Student: The target is AseR, a bacterial HTH-type transcriptional repressor, with this sequence: MDELLSLFKALSDETRLRIVKLLENGELCVCHLVAAVNMSQPKVSFHLKALKEAGLVKDRREGKWMHYRLNESDLFKRLLFLSIADRVTEEEMADDRRRLEAFMASRAEELPDVSAGCCAGA

The starting design is an 80-residue minibinder: GLEELIRQIIENYYRGNKEAVKELLREIIREEGLEDQFAYDVFMFILPALWDVMKELGYDVDEDMEDMAEYVYNLIREIQ

Folding the sequences together gives this model.
């Protein structure tokens, strides 16, 4: 019961639901998530810590930057993430997606050859 | 060590003693050899300890820690 309660408490936050939705198609670097959700980096890092502590995301370090992905280790979590993805609409995520696209485009313009920063390859 | 310094940071945060928090952050940076690190790297080193100690002290991390994380990060930027 405690593990399940912890999981739902972590998801009872709009920012964390947006992060889960953004990660639906794979791994993102922390800087992509910061740009998408339009919050300060320390606040986003707090939300990612909360998701990680609940077992909802996994992190890995690449260089000096942290990358995050959904923790699809069991069927319950996979079904939960699919349910969230179904219920959080693309209209609700339109601003997040726009900000993420703008961020990706500006990084490509600034570093057109090879990504020089840790976030460029995501 | 680090846990004790973090506990004092949390105490002084709630007391509104910004200068005490800054001095404690400087002490962590010196003891851990982080003087040449970017503010982000220093913050990411401290964040897990903040989380763990906040929970140990019985605070609701969802209610309190979003603002504390930003507060601590901004002070690290002032130092670095």
């Amino acid at each position: 019961m405690d593990e399940l309660l912890s999981l739902f408490k972590a998801l009872s936050d709009e920012t964390r639901l947006r992060i889960v939705k953004l990660l639906e198609n794979g791994e993102l670097c922390v800087c992509h998530l910061v740009a998408a959700v339009n919050m300060s980096q320390p606040k986003v890092s707090f939300h990612l810590k909360a998701l990680k502590e609940a077992g909802l995301v996994k992190d890995r370090r690449e260089g000096k930057w942290m990358h995050y992905r959904l923790n699809e280790s069991d069927l319950f979590k996979r079904l939960l993430f699919l349910s969230i993805a179904d219920r959080v609409t693309e209209e609700e995520m339109a601003d997040d997606r726009r900000r993420l696209e703008a961020f990706m485009a500006s990084r490509a313009e600034e570093l057109p050859d090879v990504s020089a920063g840790c976030c460029a390859g995501a | 060590g680090l846990e004790e310094l973090i506990r004092q940071i949390i105490e002084n945060y709630y007391r509104g003693n910004k200068e005490a928090v800054k001095e404690l952050l400087r002490e962590i940076i010196r003891e851990e050899g982080l003087e040449d690190q970017f503010a982000y790297d220093v913050f990411m080193f401290i964040l897990p300890a903040l989380w763990d100690v906040m929970k140990e002290l019985g605070y609701d991390v969802d209610e309190d820690m979003e603002d504390m994380a930003e507060y601590v990060y901004n002070l690290i930027r002032e130092i670095q």

Where do they meet?

Tutor: Mainly along the target's helical stretch from Q41 to E53 and the loop just before it, with R16 and the strand around R61 and M66 nearby. The binder faces this site with helices 3 and 4. All structures and outcomes here are computed, with binding effects predicted by scoring modelled interfaces rather than measured.

Student: What does D62→G do to the starting design?

Tutor: The modelled interface deteriorates sharply. Binder D62, in helix 4, forms a salt bridge with target R16, whereas the glycine variant has no reliable pose. Glycine removes the charge and favors helices poorly, and either could matter. The starting design remains the running best.

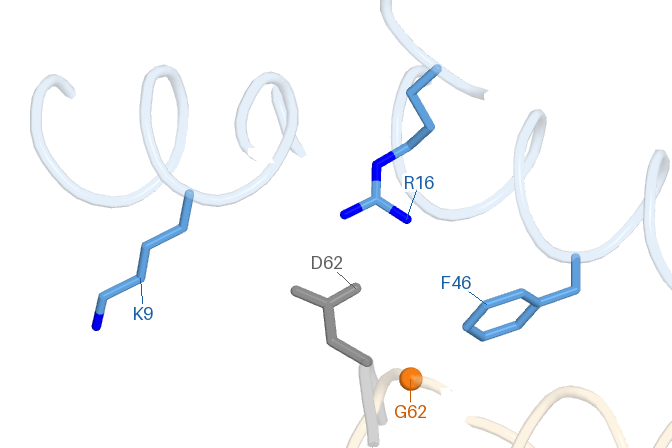
D62→G near target K9, R16 and F46, with the old side chain gray, the new one orange and target residues blue. Dashes in these pictures mark polar contacts in a single prediction; a bond that most other predictions lack is treated as absent in the text.

Student: And E27→R/P48→D?

Tutor: It scores above the start and becomes the running best, so both replacements carry forward. In helix 3, P48 only grazes target K49, while aspartate makes a salt bridge with it. Binder Y40 also gains a hydrogen bond to target S45. Position 27, in helix 2, has no steady contact either way. The new charge pair is a plausible cause, though neither replacement is tested alone.

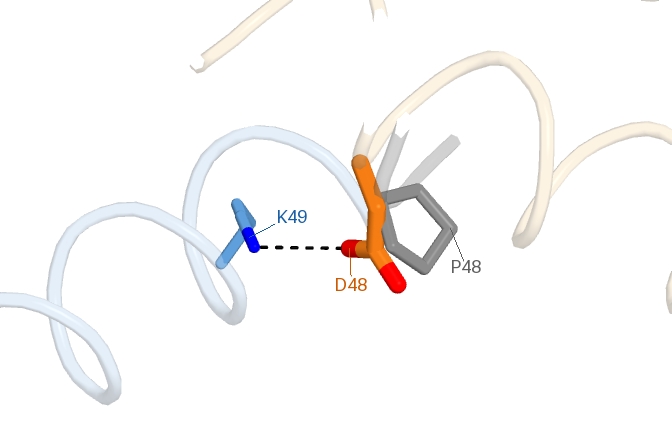
P48→D beside target K49.

Student: How does M65→V fare?

Tutor: It scores far below the running best. Both side chains pack against target F46 from helix 4, so the contacts alone don't explain the drop. Perhaps long, flexible methionine fits the aromatic ring better than short, branched valine.

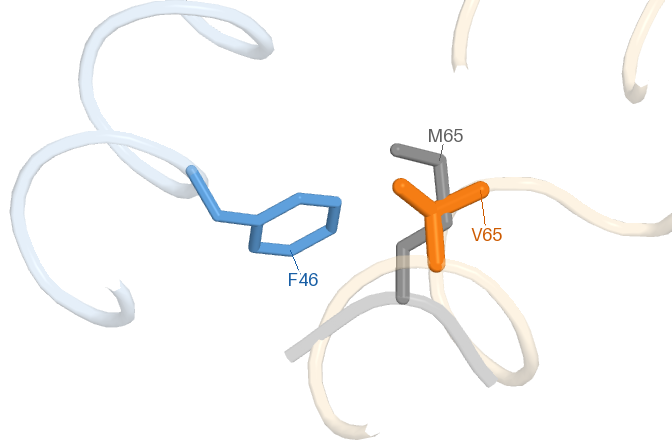
M65→V beside target F46.

Student: What about M44→R/L47→S, in helix 3?

Tutor: That pair is predicted to be harmful. Binder M44 lightly touches target S45 and Y68, and arginine packs against target M66 instead. But binder L47 rests on target S45, and the small serine keeps no steady contact. A salt bridge from binder D60 to target K9 also disappears. The lost contacts may outweigh the new one.

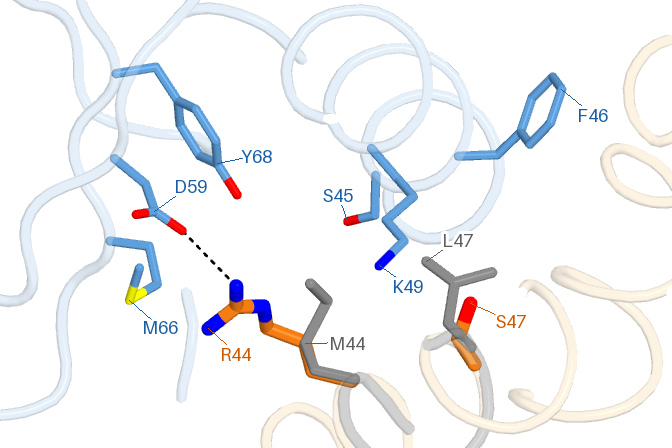
M44→R/L47→S with target S45, F46, K49, M66 and Y68.

Student: Suppose helix 4 takes E70→M/Y73→R.

Tutor: The modelled interface deteriorates greatly, and the binder's placement becomes uncertain. Binder E70 hydrogen-bonds to target S40, packs against P42 and K43, and forms a salt bridge with that lysine. Binder Y73 lies against target P42. Methionine cannot supply the charge, and arginine lacks the aromatic ring that suits proline, so either loss could contribute.

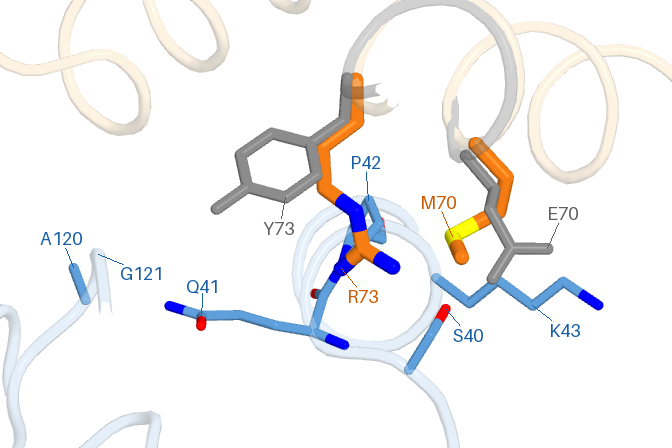
E70→M/Y73→R overlaid on the earlier design's pose, near target S40, P42 and K43.

Student: What happens with L47→F/E70→P?

Tutor: This scores far below the running best. Phenylalanine packs against target F46 and K49 instead of S45, and binder K55 gains a salt bridge to target E53. Proline still contacts target P42 and K43, but the glutamate's hydrogen bond and salt bridge are gone, as is binder D67's bridge to target K43. Those losses, or proline's strain on helix 4, may dominate.

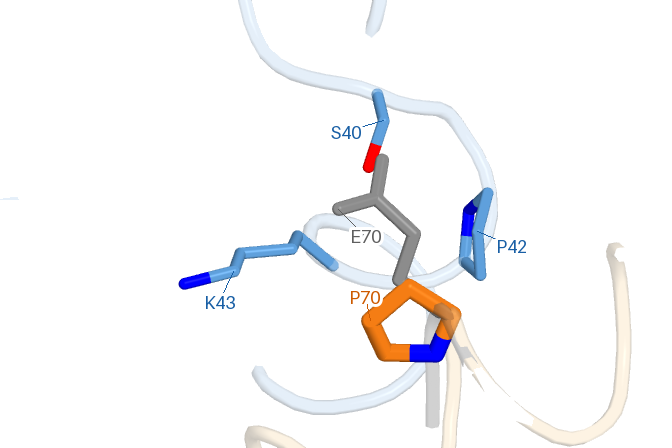
E70→P beside target S40, P42 and K43.

Student: And M65→V/A69→L?

Tutor: The pair is predicted to be very harmful, and no dependable pose emerges. Binder A69, in helix 4, just brushes target P42 and F46, so leucine might crowd them. But the valine is already very costly alone, which leaves the leucine's effect unknown.

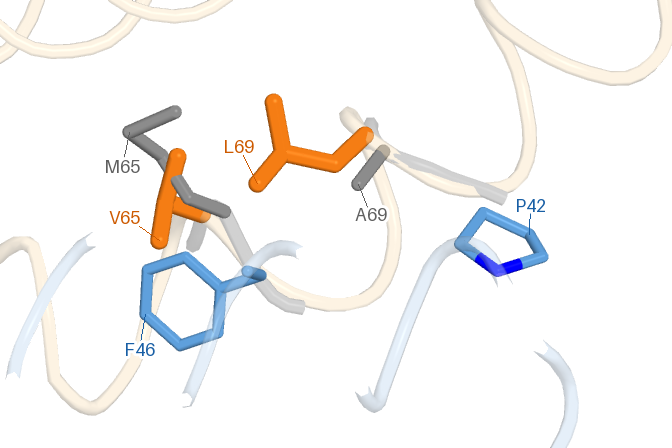
M65→V/A69→L overlaid on the earlier design's pose, near target P42 and F46.

Student: How about A69→R/E70→R?

Tutor: The modelled interface deteriorates severely, leaving the pose unresolved. A small alanine and the acid paired with target K43 both become long, positive side chains. Repulsion from that lysine and crowding near target P42 are reasonable guesses.

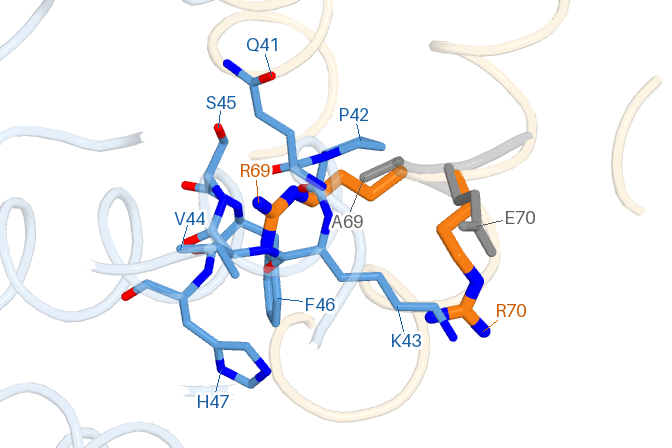
A69→R/E70→R overlaid on the earlier design's pose, near target P42, K43 and F46.

Student: What does F43→L/D62→F give?

Tutor: A variant scoring far below the running best, with no trustworthy placement. Binder F43, in helix 3, packs against target P42, and leucine offers less surface for that. Phenylalanine at 62 cannot pair with the charge of target R16. Their effects can't be separated.

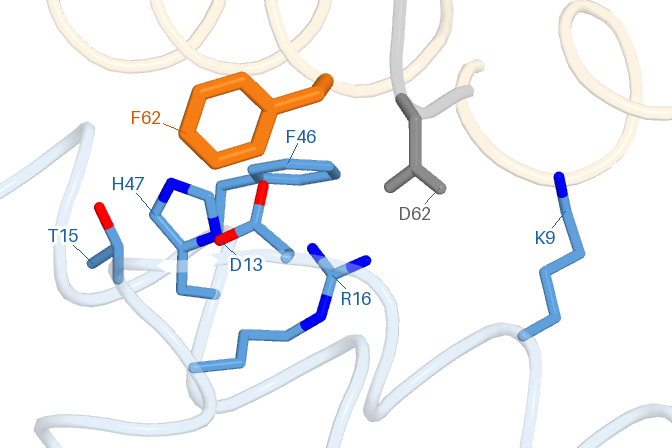
D62→F overlaid on the earlier design's pose, near target K9, R16 and F46.

Student: And D62→Q/E70→R?

Tutor: It is predicted to be strongly harmful, and its binding geometry is uncertain. Glutamine is polar but lacks the charge that pairs with target R16, while arginine would put a like charge beside target K43. Helix 4 probably depends on being acidic along this face.

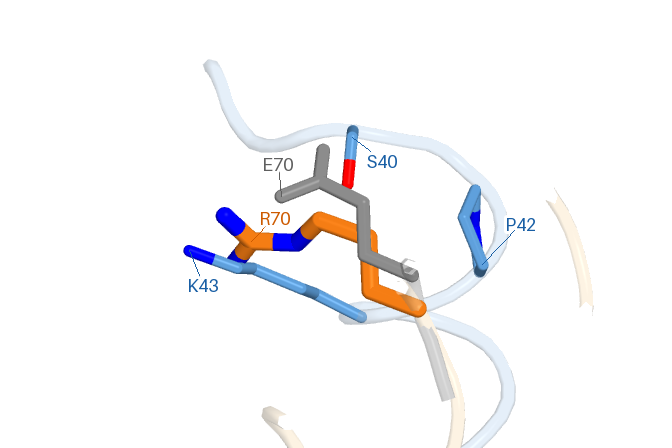
E70→R overlaid on the earlier design's pose, near target S40, P42 and K43.

Student: Where does M44→S/E70→Y land?

Tutor: Far below the running best, without a settled pose. Serine shortens a binder side chain that only skims target S45 and Y68. Tyrosine can hydrogen-bond but cannot replace the salt bridge to target K43. I suspect the lost acid, though the serine may contribute.

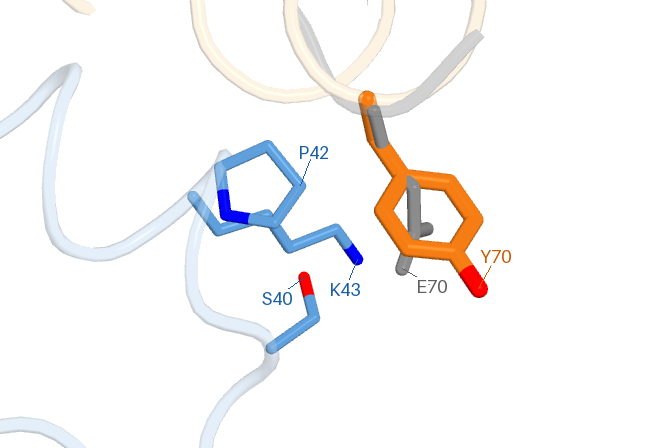
E70→Y overlaid on the earlier design's pose, near target S40, P42 and K43.

Student: What about M44→L by itself?

Tutor: The modelled interface improves, and leucine joins the running best. Methionine grazes target S45 and Y68, while leucine grazes S45, R61 and M66. Such light contacts hardly explain the gain. Leucine may provide a less flexible hydrophobic surface that suits this spot on helix 3.

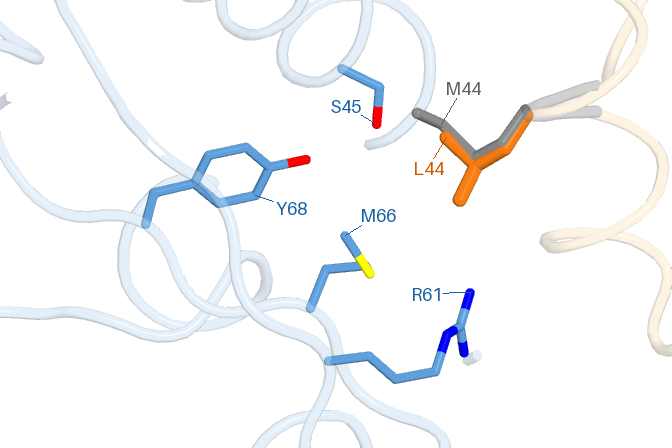
M44→L among target S45, R61, M66 and Y68.

Student: How does D41→S/M65→R compare?

Tutor: It scores far below the running best. Binder D41, in helix 3, has a salt bridge to target R61, which serine scarcely reaches. Arginine still packs against target F46, and binder L47 now does too, but binder D62 loses its bridge to target R16. A positive charge may fit poorly near that arginine, although the serine could share the cost.

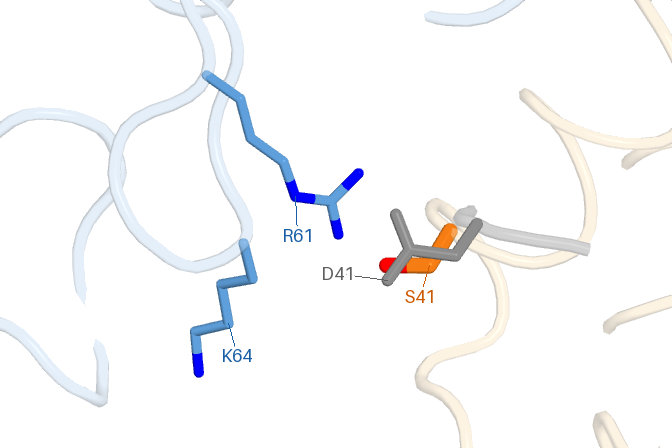
D41→S near target R61 and K64.

Student: And D62→A/D67→N?

Tutor: The modelled interface deteriorates. Alanine gives up the salt bridge to target R16 and only brushes F46. Asparagine, also in helix 4, turns the bridge to target K43 into a faint contact. It resembles aspartate in shape, so lost charge is a likely explanation. The drop is smaller than with glycine at 62, perhaps because alanine supports the helix.

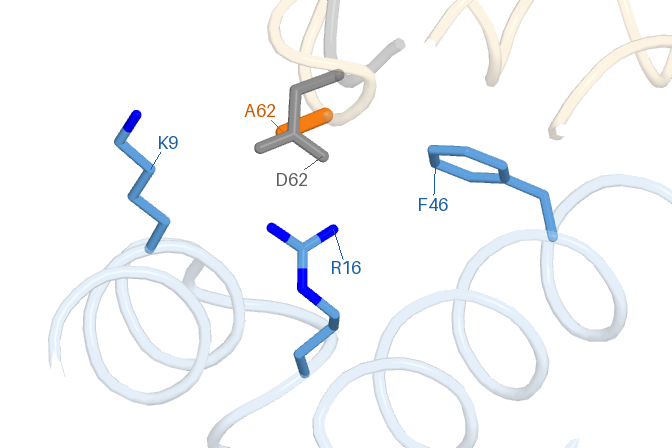
D62→A near target K9, R16 and F46.

Student: What comes of F38→M/D41→A?

Tutor: It is predicted to be harmless, scoring about level, and the running best stays as it is. In the binder's loop, methionine packs against target K64, which F38 by now only grazes. Alanine loses the salt bridge to target R61. Either the effects offset each other or neither matters much.

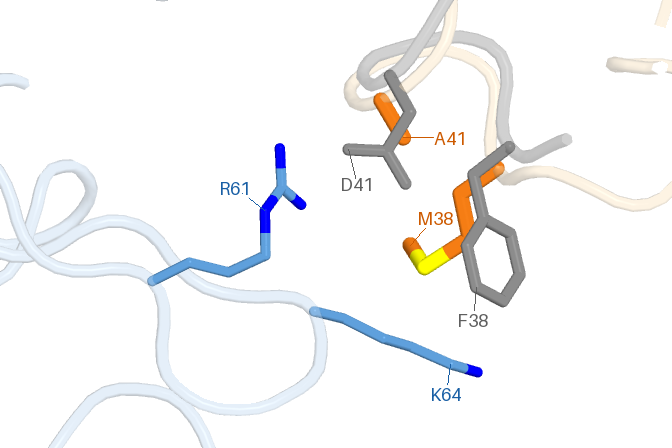
F38→M/D41→A near target R61 and K64.

Student: And F38→P/I46→V?

Tutor: This pair is predicted to be helpful, and both replacements enter the running best. Proline loses the slight contact with target K64, and binder position 46, in helix 3, has no steady target contact before or after. The contacts don't account for the gain. A stiffer loop or altered packing within the binder might.

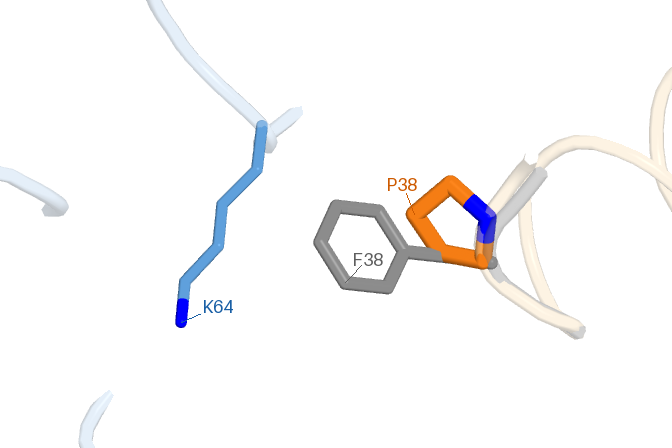
F38→P near target K64.

Student: What about E66→R/D67→V?

Tutor: The modelled interface deteriorates sharply, with no convincing pose. Binder E66, in helix 4, packs against target K43 and F46 and hydrogen-bonds to H47, while binder D67 pairs with target K43. Reversing one charge and removing the other probably makes this face a poor match for the lysine.

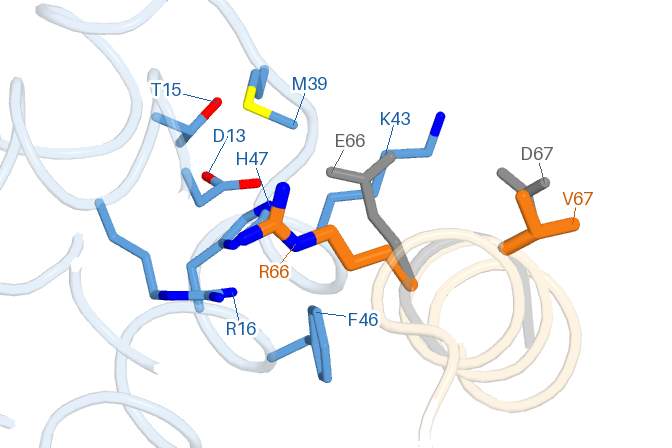
E66→R/D67→V overlaid on the earlier design's pose, near target R16, K43, F46 and H47.

Student: How does F43→L/W51→F do?

Tutor: It scores far below the running best. Leucine keeps the packing on target P42 but loses S45. Phenylalanine contacts target F46, K49, A50 and E53, as tryptophan does from helix 3, though with a smaller ring. Binder A69 now packs against target P42, and binder D52 comes close to the like charge of target E53. Thinner packing and repulsion may both count.

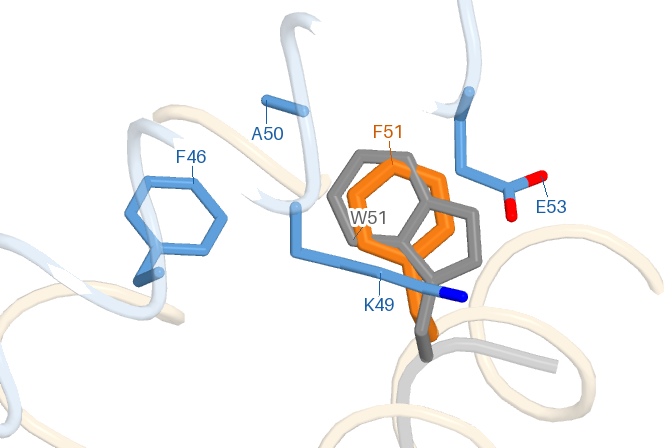
W51→F against target F46, K49, A50 and E53.

Student: And Q37→E/Y40→W?

Tutor: That is predicted to be harmful, so it is not kept. Binder loop position 37 has no steady contact in either form. Binder Y40, in helix 3, packs against target Q41 and hydrogen-bonds to S45, whereas tryptophan lacks the hydroxyl and only skims Q41. Binder F43 also loses target S45, though binder A69 gains packing on P42. Tyrosine's fit seems the likelier loss.

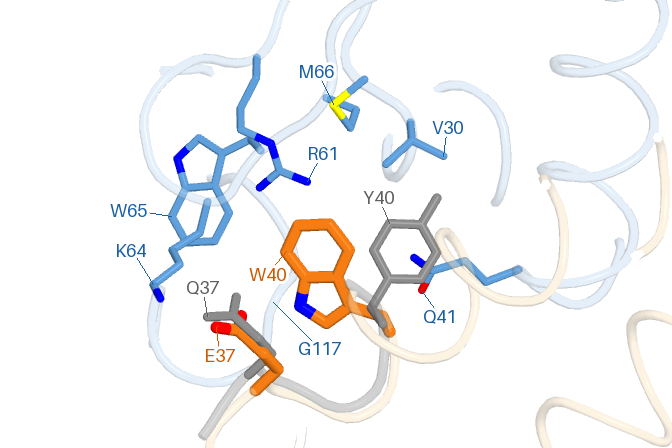
Q37→E/Y40→W with target Q41, R61, K64 and W65.

Student: Which design is best overall?

Tutor: The one carrying E27→R/F38→P/M44→L/I46→V/P48→D. It scores far above the start, with a confidently predicted interface: GLEELIRQIIENYYRGNKEAVKELLRRIIREEGLEDQPAYDVFLFVLDALWDVMKELGYDVDEDMEDMAEYVYNLIREIQ

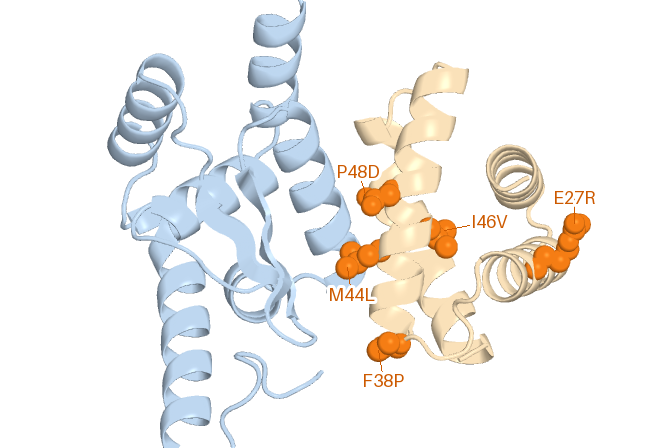
The final complex, with the target pale blue, the binder pale orange and side chains that differ from the start as orange spheres.

Student: So what does this target want from a binder?

Tutor: The predictions favor acids facing its basic residues: binder D62 against target R16, D48 against target K49, and E66, D67 and E70 around target K43. Binder E66 and E70 also hydrogen-bond to target H47 and S40, respectively. Binder D41 pairs with target R61 but looks more dispensable.

They also favor well-fitted hydrophobic and aromatic side chains. Binder M65 and W51 cover target F46, binder F43 and Y73 lie against target P42, and binder L47 and the hydroxyl of Y40 meet target S45. At binder position 44, leucine is preferred to methionine.

The predictions argue against removing or reversing the helix 4 acids, putting glycine or proline in their place, or shrinking the large packing residues, even when the same contacts appear to survive. Only D62→G, M65→V and M44→L are tested alone, so the remaining preferences are inferred from paired replacements.